Q: What is the target?

A: It is Rof, a transcriptional antiterminator from Pseudomonadota. The binder is a nanobody of 125 residues.

Q: Here is the target sequence: MSDYVPITCVDHDRLELAVLKRRKLYLRLRDGDGWTELDVLPLDVYTQAGAEWLRVITDGGREITLRLDSILEFREI

And here is the starting nanobody: QVQLQESGGGLVQAGGSLRLSCTTSGFTSSIRLVSWFRQAPGEEREFVGAINPKAVLLDYADSVKGRFTISRDNAKNTFYLQMNSLKTEDTAVYYCAASQKKRLYSRTEEDFGYWGQGTQVTVSS

Folding the sequences together gives this model.
């Protein structure tokens, strides 16, 4: 996916720490011209196919994977 | 309004790889989810994986995690299903489908209003 824009190293480290500490996150995700909100438990941060990804479990128990540049804002909850 | 066309199916040996394409046309800005489903003979159609192209969110069935990858081309009108480490159990007709419903993710066939005609994938031992 050649249009991937890396997030800052600081934010990447914060996500890795949240995975390690098993801390739930609030996320604001890009959704077209707007955004949507999601609470997740992050499971892994990894690089694949020229992009970086966050694997998570939602409050509904669904495992999904998000490209990091779709995350407009995140914080521990 | 939205049209989908699959391509890339065929015969492949177990352990091999195959890439399917799903080309979208029509009112493509209304697409919220693109997914792959598959149906083996005598079985119900089952979810394989999906992408939310606006959020770049991926969702995979457990049976294909780590082996299949969904991606999109730079022109944003073609979606790919890269299938690696294929097993005979992966033999099926593969369909791409699109939803315009405002959902972040879905595995429910009824949420997908637009379907391609399907492409056969056959994995031989």
């Amino acid at each position: 996916m050649s249009d991937y824009v890396p997030i800052t190293c600081v934010d990447h480290d914060r996500l890795e720490l949240a995975v390690l500490k098993r801390r739930k996150l609030y996320l604001r995700l890009r959704d077209g011209d707007g955004w949507t909100e999601l609470d997740v438990l992050p499971l892994d941060v990894y690089t694949q196919a020229g992009a970086e990804w966050l694997r998570v479990i939602t409050d509904g128990g669904r495992e999904i994977t998000l490209r990091l540049d779709s995350i407009l804002e995140f914080r521990e909850i | 309004q939205v049209q989908l066309q699959e391509s890339g199916g065929g015969l492949v040996q177990a352990g091999g790889s195959l890439r399917l394409s799903c080309t979208t046309s029509g009112f493509t800005s209304s697409i919220r989810l693109v997914s792959w489903f598959r149906q083996a003979p005598g079985e119900e159609r089952e979810f394989v994986g999906a992408i939310n192209p606006k959020a770049v969110l991926l969702d995979y069935a457990d049976s294909v995690k780590g082996r299949f990858t969904i991606s999109r081309d730079n022109a944003k009108n073609t979606f790919y299903l890269q299938m690696n480490s294929l097993k005979t159990e992966d033999t099926a007709v593969y369909y791409c489908a699109a939803s315009q419903k405002k959902r972040l993710y879905s595995r429910t066939e009824e949420d997908f209003g637009y379907w391609g005609q399907g492409t056969q994938v056959t994995v031989s031992s």

Where do they meet?

A: The site centres on the target strand from Arg62 to Arg67, with Trp53, Ser70 and the region around Asp31 nearby. The nanobody approaches mainly through its CDR2 and CDR3 loops. Numbering is sequential along each chain, not an antibody scheme. All structures and outcomes here are computed predictions, not laboratory measurements. Each trial changes the current lead, initially the starting nanobody, and is compared with it.

Q: Are tyrosine 105 to aspartate and arginine 107 to tryptophan together likely to make the binder stickier?

A: No, likely far less sticky. In CDR3, Tyr105 hydrogen-bonds to target Thr58 and lies against target Arg62 and Ile64, while Arg107 also touches that arginine. The variant has no reliable placement, and neither change can be blamed alone.

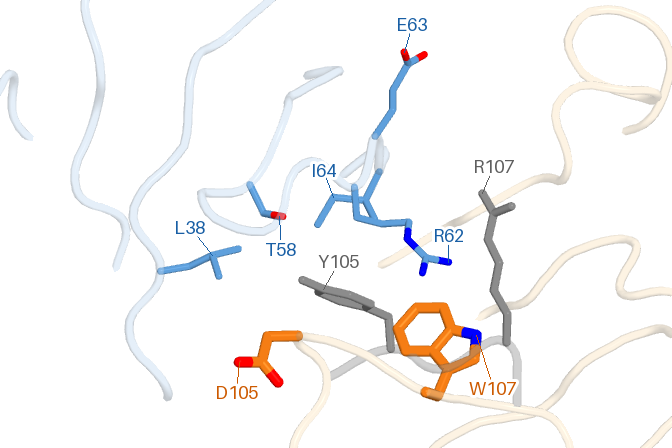
Tyrosine 105 to aspartate and arginine 107 to tryptophan, overlaid on the earlier pose, with old side chains gray, new ones orange and target residues including Thr58, Arg62 and Ile64 blue. The close-ups each come from a single predicted structure, whose polar contacts are dashed; the text follows the consensus of the predictions, so the two can differ.

Q: Before I order leucine 57 to arginine with leucine 58 to asparagine, does the pair hurt binding?

A: Yes, predicted binding suffers badly. In CDR2, Leu57 rests on target Ile64 and Leu66, while Leu58 covers target Trp53 and pairs backbones with target Thr65. Polar replacements probably suit this greasy surface poorly, and no convincing complex emerges.

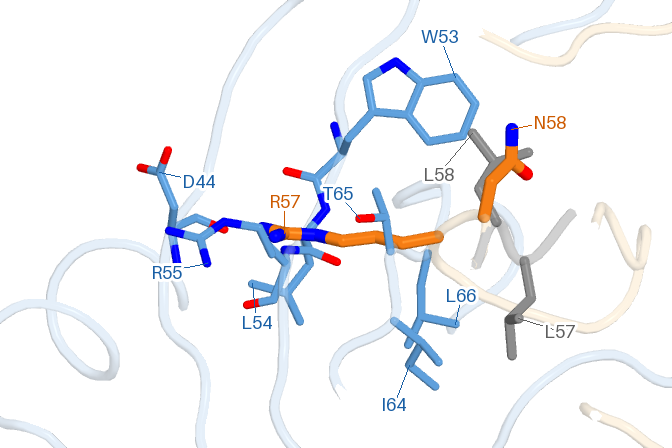
Leucine 57 to arginine and leucine 58 to asparagine, overlaid on the earlier pose near target Trp53, Ile64 and Leu66.

Q: Does lysine 54 to tyrosine with valine 56 to glutamate tend to improve or spoil binding?

A: It tends to spoil it in the predictions. Binder Lys54 touches target Gly32, and Val56 nestles among target Met1, Trp53 and Arg67. The variant's position is uncertain, and the two effects cannot be separated.

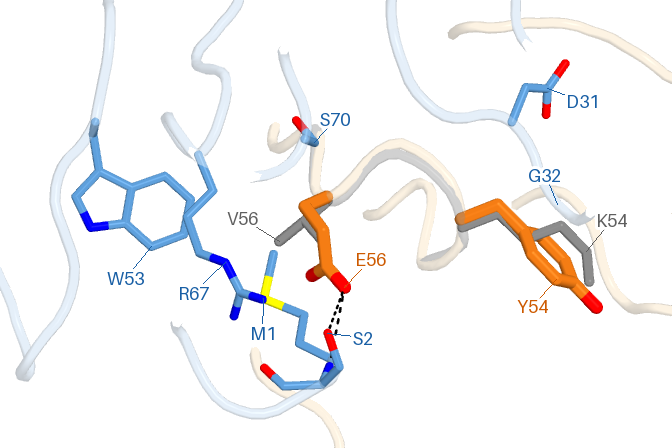
Lysine 54 to tyrosine and valine 56 to glutamate, near target Gly32, Trp53 and Arg67.

Q: Is binding preserved, improved or reduced following arginine 107 to lysine?

A: Predicted binding is greatly reduced. Arg107 lies against target Arg62 despite their like charges, whereas the lysine variant finds no dependable fit. Since the charge is unchanged, arginine's flat guanidinium group may be what matters.

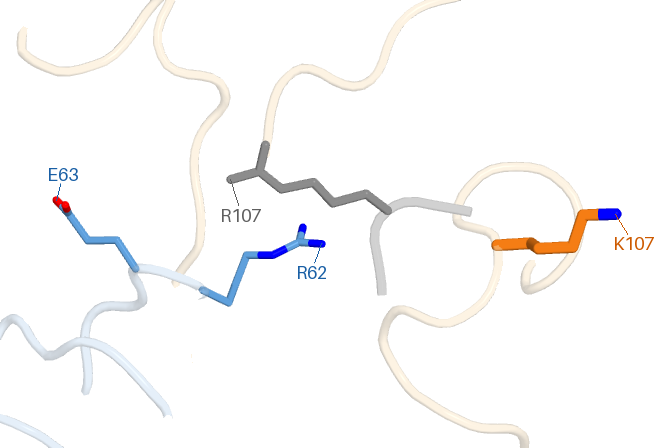
Arginine 107 to lysine, overlaid on the earlier pose near target Arg62 and Glu63.

Q: Is alanine 55 to tryptophan likely to make the binder stickier?

A: No, likely far less sticky. Ala55, in CDR2, makes a backbone hydrogen bond to target Ser70. With tryptophan the binder cannot be placed reliably, perhaps because the rings are too bulky.

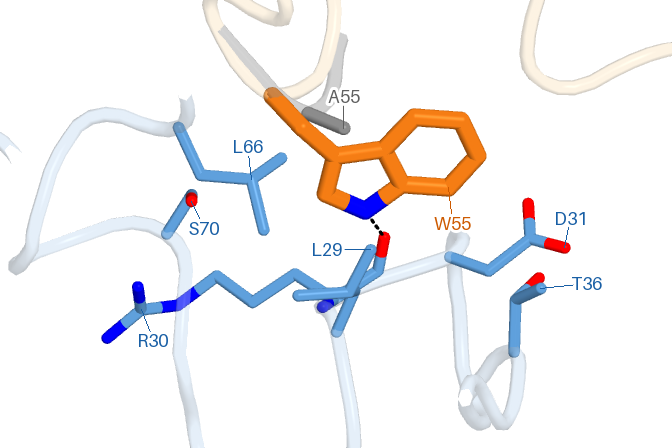
Alanine 55 to tryptophan, near target Leu29, Asp31 and Ser70.

Q: Before I order alanine 55 to valine, does it hurt binding?

A: No, it is predicted to help greatly. Valine keeps the bond to target Ser70 and reaches target Leu29 and Asp31, although binder Lys54 leaves target Gly32. A modest hydrophobic addition seems to fill available space. This variant becomes the current lead.

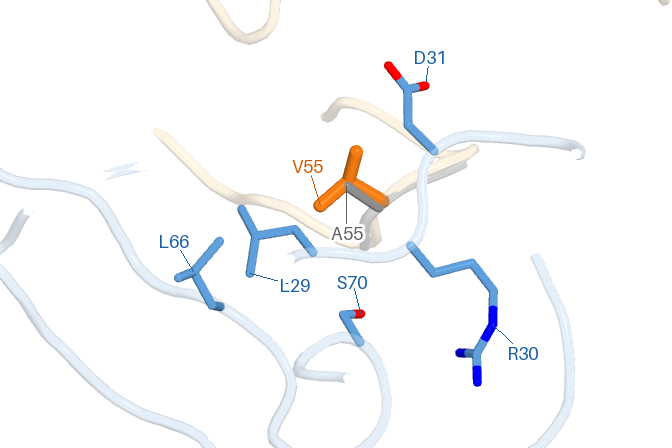
Alanine 55 to valine, near target Leu29, Asp31 and Ser70.

Q: Does valine 56 to asparagine tend to improve or spoil binding?

A: Here it is predicted to spoil it. Asparagine retains the backbone pairing and packing with target Arg67 and adds a hydrogen bond to target Ser70, but loses target Met1 and Trp53. In this setting, the bond apparently fails to repay the lost packing.

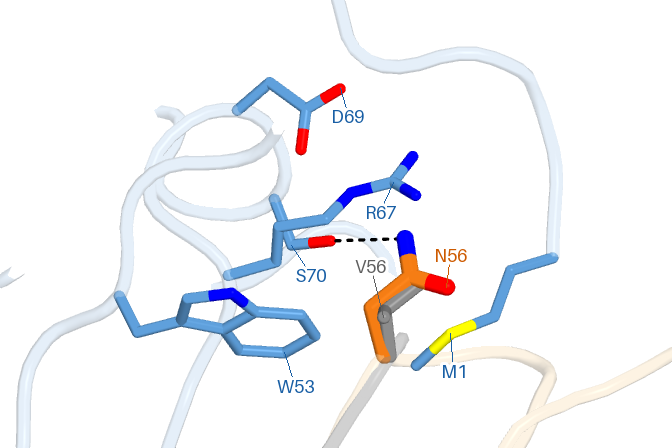
Valine 56 to asparagine, near target Met1, Trp53, Arg67 and Ser70.

Q: Is binding preserved, improved or reduced following tyrosine 105 to tryptophan?

A: Reduced, as modelled. The larger ring adds contact with target Leu38 but loses the hydrogen bond to target Thr58, and binder Asp59 loses its salt bridge to target Arg62. Those polar losses may outweigh the extra packing.

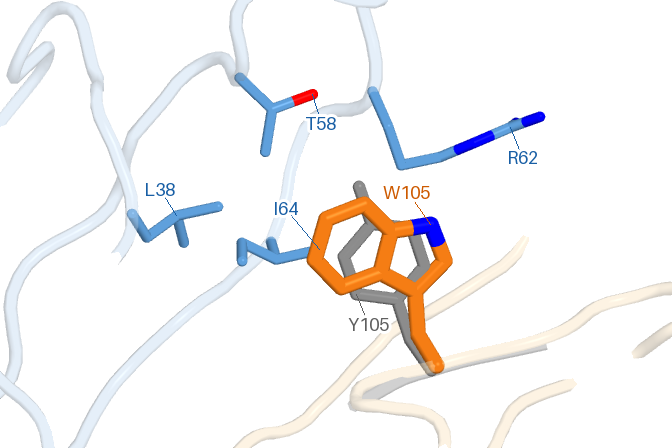
Tyrosine 105 to tryptophan, near target Leu38, Thr58 and Arg62.

Q: Is leucine 58 to isoleucine likely to make the binder stickier?

A: No, likely less sticky. Both residues touch target Trp53 and pair backbones with target Thr65, so the contacts do not explain the difference.

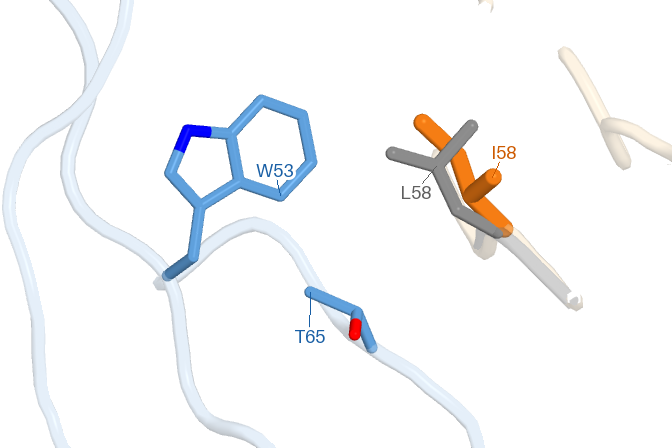
Leucine 58 to isoleucine, near target Trp53 and Thr65.

Q: Before tyrosine 105 to serine goes on the order sheet, does it hurt binding?

A: Yes, predicted binding suffers severely, and no trustworthy arrangement appears. Serine is probably too short to replace a ring spanning target Thr58, Arg62 and Ile64.

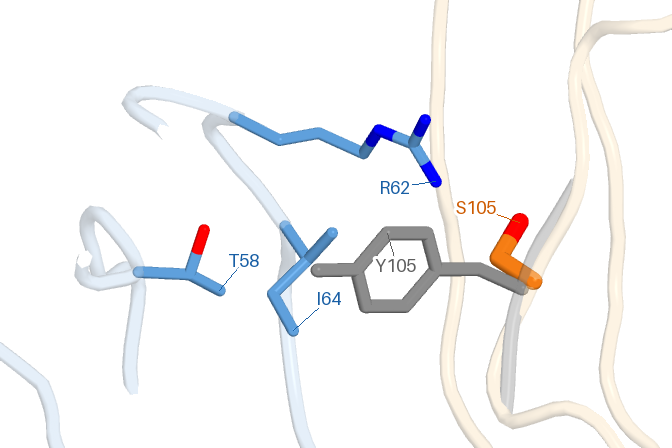
Tyrosine 105 to serine, near target Thr58, Arg62 and Ile64.

Q: Does aspartate 59 to valine tend to improve or spoil binding?

A: It is expected to spoil it badly. This CDR2 position still touches target Ile64, but its salt bridge to target Arg62 disappears, suggesting that the negative charge matters.

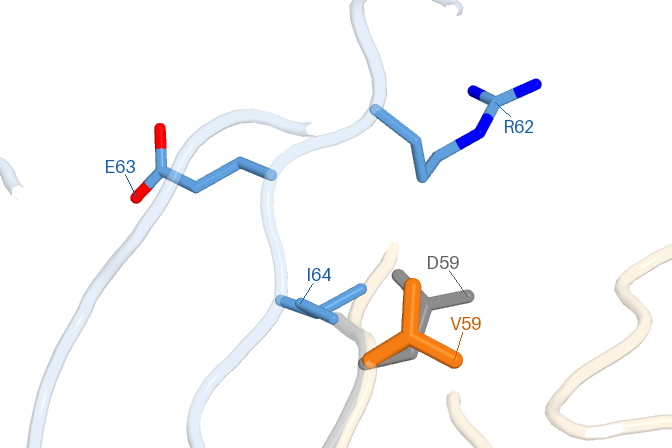
Aspartate 59 to valine, near target Arg62 and Ile64.

Q: Is binding preserved, improved or reduced following proline 53 to isoleucine?

A: Improved, by prediction. Either residue only grazes target Met1, so the contacts offer no explanation, though removing proline might let CDR2 settle differently. The current lead now carries Ile53 and Val55.

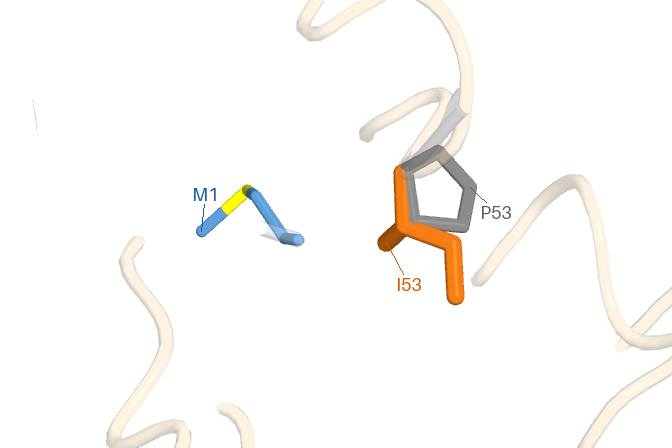
Proline 53 to isoleucine, near target Met1.

Q: With Ile53 in the binder, is valine 56 to asparagine likely to make it stickier?

A: No, likely far less sticky. Asparagine again trades target Met1 and Trp53 for a hydrogen bond to target Ser70. Binder Tyr105 also stops resting on target Thr58, which may add to the cost.

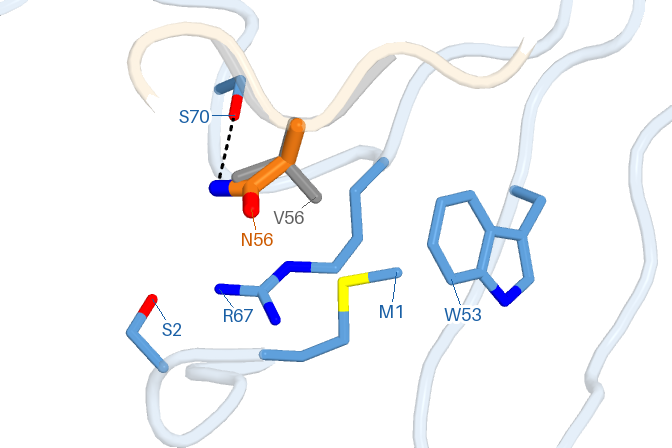
Valine 56 to asparagine, near target Met1, Ser2, Trp53 and Ser70.

Q: Before I order valine 56 to leucine, does it hurt binding?

A: Yes, modelled binding suffers greatly. Leucine keeps target Met1 and Arg67 but loses target Trp53, while framework Lys65 gains packing against target Glu63. Shape seems to matter beyond hydrophobicity alone.

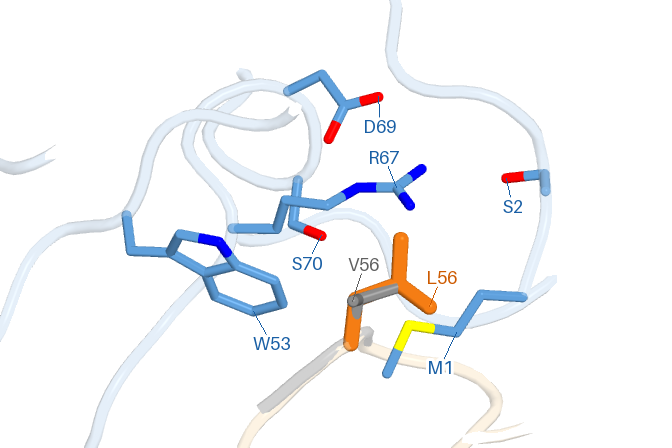
Valine 56 to leucine, near target Met1, Trp53 and Arg67.

Q: Does valine 56 to glycine tend to improve or spoil binding?

A: It is predicted to spoil it severely, leaving the binder without a clear placement. Glycine removes the side chain that meets target Met1, Trp53 and Arg67, and may also loosen the loop.

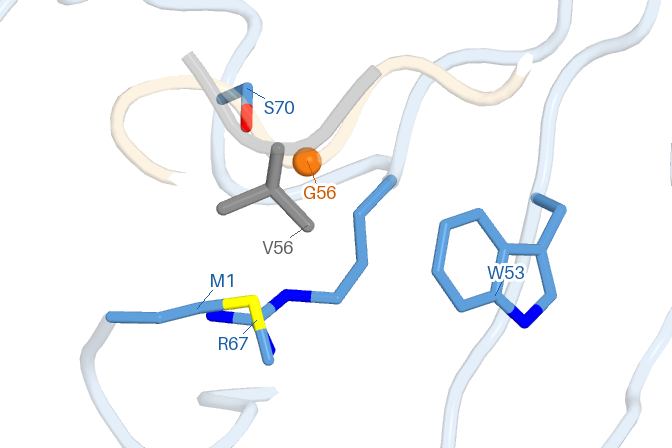
Valine 56 to glycine, overlaid on the earlier pose near target Met1, Trp53 and Arg67.

Q: Is binding preserved, improved or reduced following valine 56 to tyrosine?

A: Computed binding is reduced. Tyrosine holds on to target Arg67 but gives up target Met1 and Trp53, suggesting that its ring cannot sit where valine does.

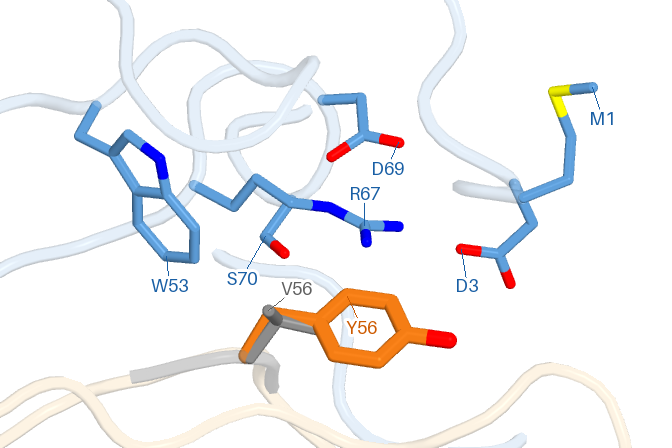
Valine 56 to tyrosine, near target Met1, Trp53 and Arg67.

Q: Is arginine 32 to asparagine likely to make the binder stickier?

A: No, likely less sticky. Arg32, in CDR1, forms a salt bridge with target Asp31. The shorter, neutral asparagine makes no lasting contact, which plausibly explains the loss.

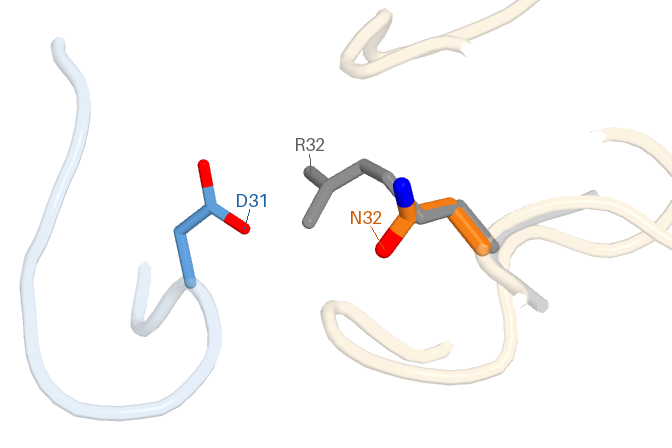
Arginine 32 to asparagine, near target Asp31.

Q: Before I order valine 55 to alanine with valine 56 to asparagine, does the pair hurt binding?

A: No, it is predicted to help. Ala55 keeps target Leu29 and Ser70 but lets go of target Asp31. Asn56 keeps target Arg67 and exchanges target Met1 and Trp53 for a hydrogen bond to Ser70. Binder Lys54 gains packing and a backbone hydrogen bond with target Gly32, and binder Lys65 settles against target Glu63, although binder Tyr105 loses its packing on target Thr58.

Asparagine alone fares far worse on the same lead, so its effect depends on position 55. The smaller alanine may let the loop shift to accommodate it. Both changes enter the current lead.

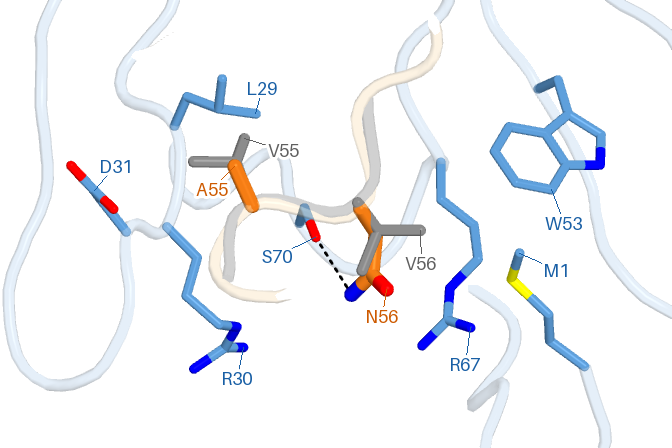
Valine 55 to alanine and valine 56 to asparagine, near target Leu29, Arg67 and Ser70.

Q: Does asparagine 56 to tyrosine tend to improve or spoil binding?

A: It tends to spoil predicted binding. Tyrosine keeps target Arg67 and touches target Ser70, but without the hydrogen bond. Binder Ala55 and Leu104 both lose target Leu29, and binder Lys65 loses its packing on target Glu63, suggesting that the ring disturbs the wider fit.

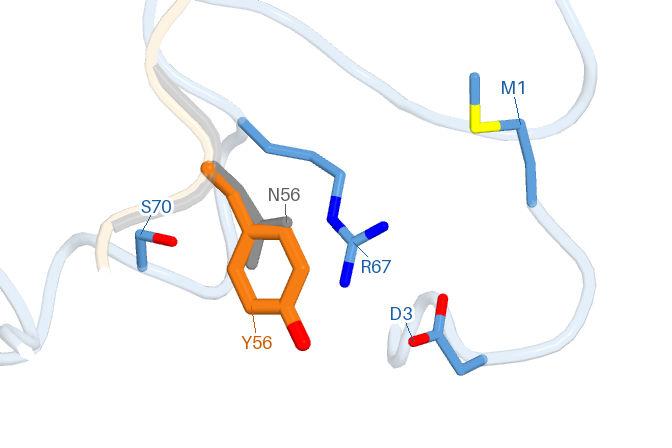
Asparagine 56 to tyrosine, near target Arg67 and Ser70.

Q: Which design ranks best overall?

A: The one that differs from the start by proline 53 to isoleucine and valine 56 to asparagine, with alanine back at 55. It ranks far above the start, and its interface is predicted with confidence.

Its sequence is: QVQLQESGGGLVQAGGSLRLSCTTSGFTSSIRLVSWFRQAPGEEREFVGAINIKANLLDYADSVKGRFTISRDNAKNTFYLQMNSLKTEDTAVYYCAASQKKRLYSRTEEDFGYWGQGTQVTVSS

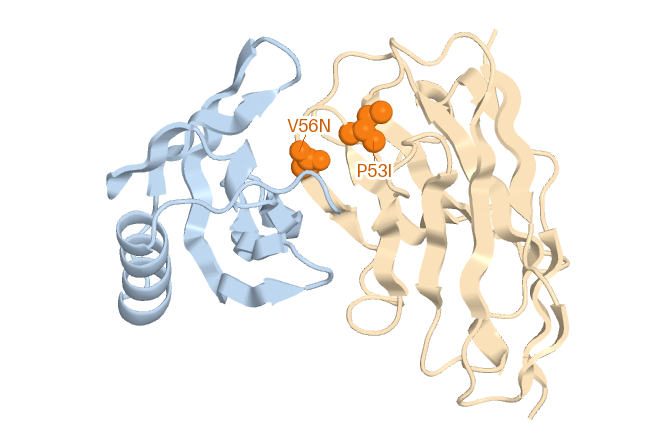
The whole final complex, with the target pale blue, the binder pale orange and the side chains that differ from the start as orange spheres.

Q: What does this target want from a binder?

A: The predictions favor a CDR2 whose positions 56 and 58 pair backbones with target Arg67 and Thr65, with leucines at 57 and 58 covering target Ile64, Leu66 and Trp53. Around that core they favor complementary charges: binder Arg32 for target Asp31, and binder Asp59 for target Arg62. In CDR3 they prefer tyrosine at 105 and arginine at 107, even over similar residues.

Isoleucine is favored over proline at binder position 53, while 55 and 56 are best chosen together. Valine at 55 prefers valine beside it, but alanine followed by asparagine, bonding to target Ser70, ranks highest. The predictions argue against a bulky ring at 55, against glycine, leucine or tyrosine at 56, against making both leucines polar, and against removing the salt bridges at 32 and 59.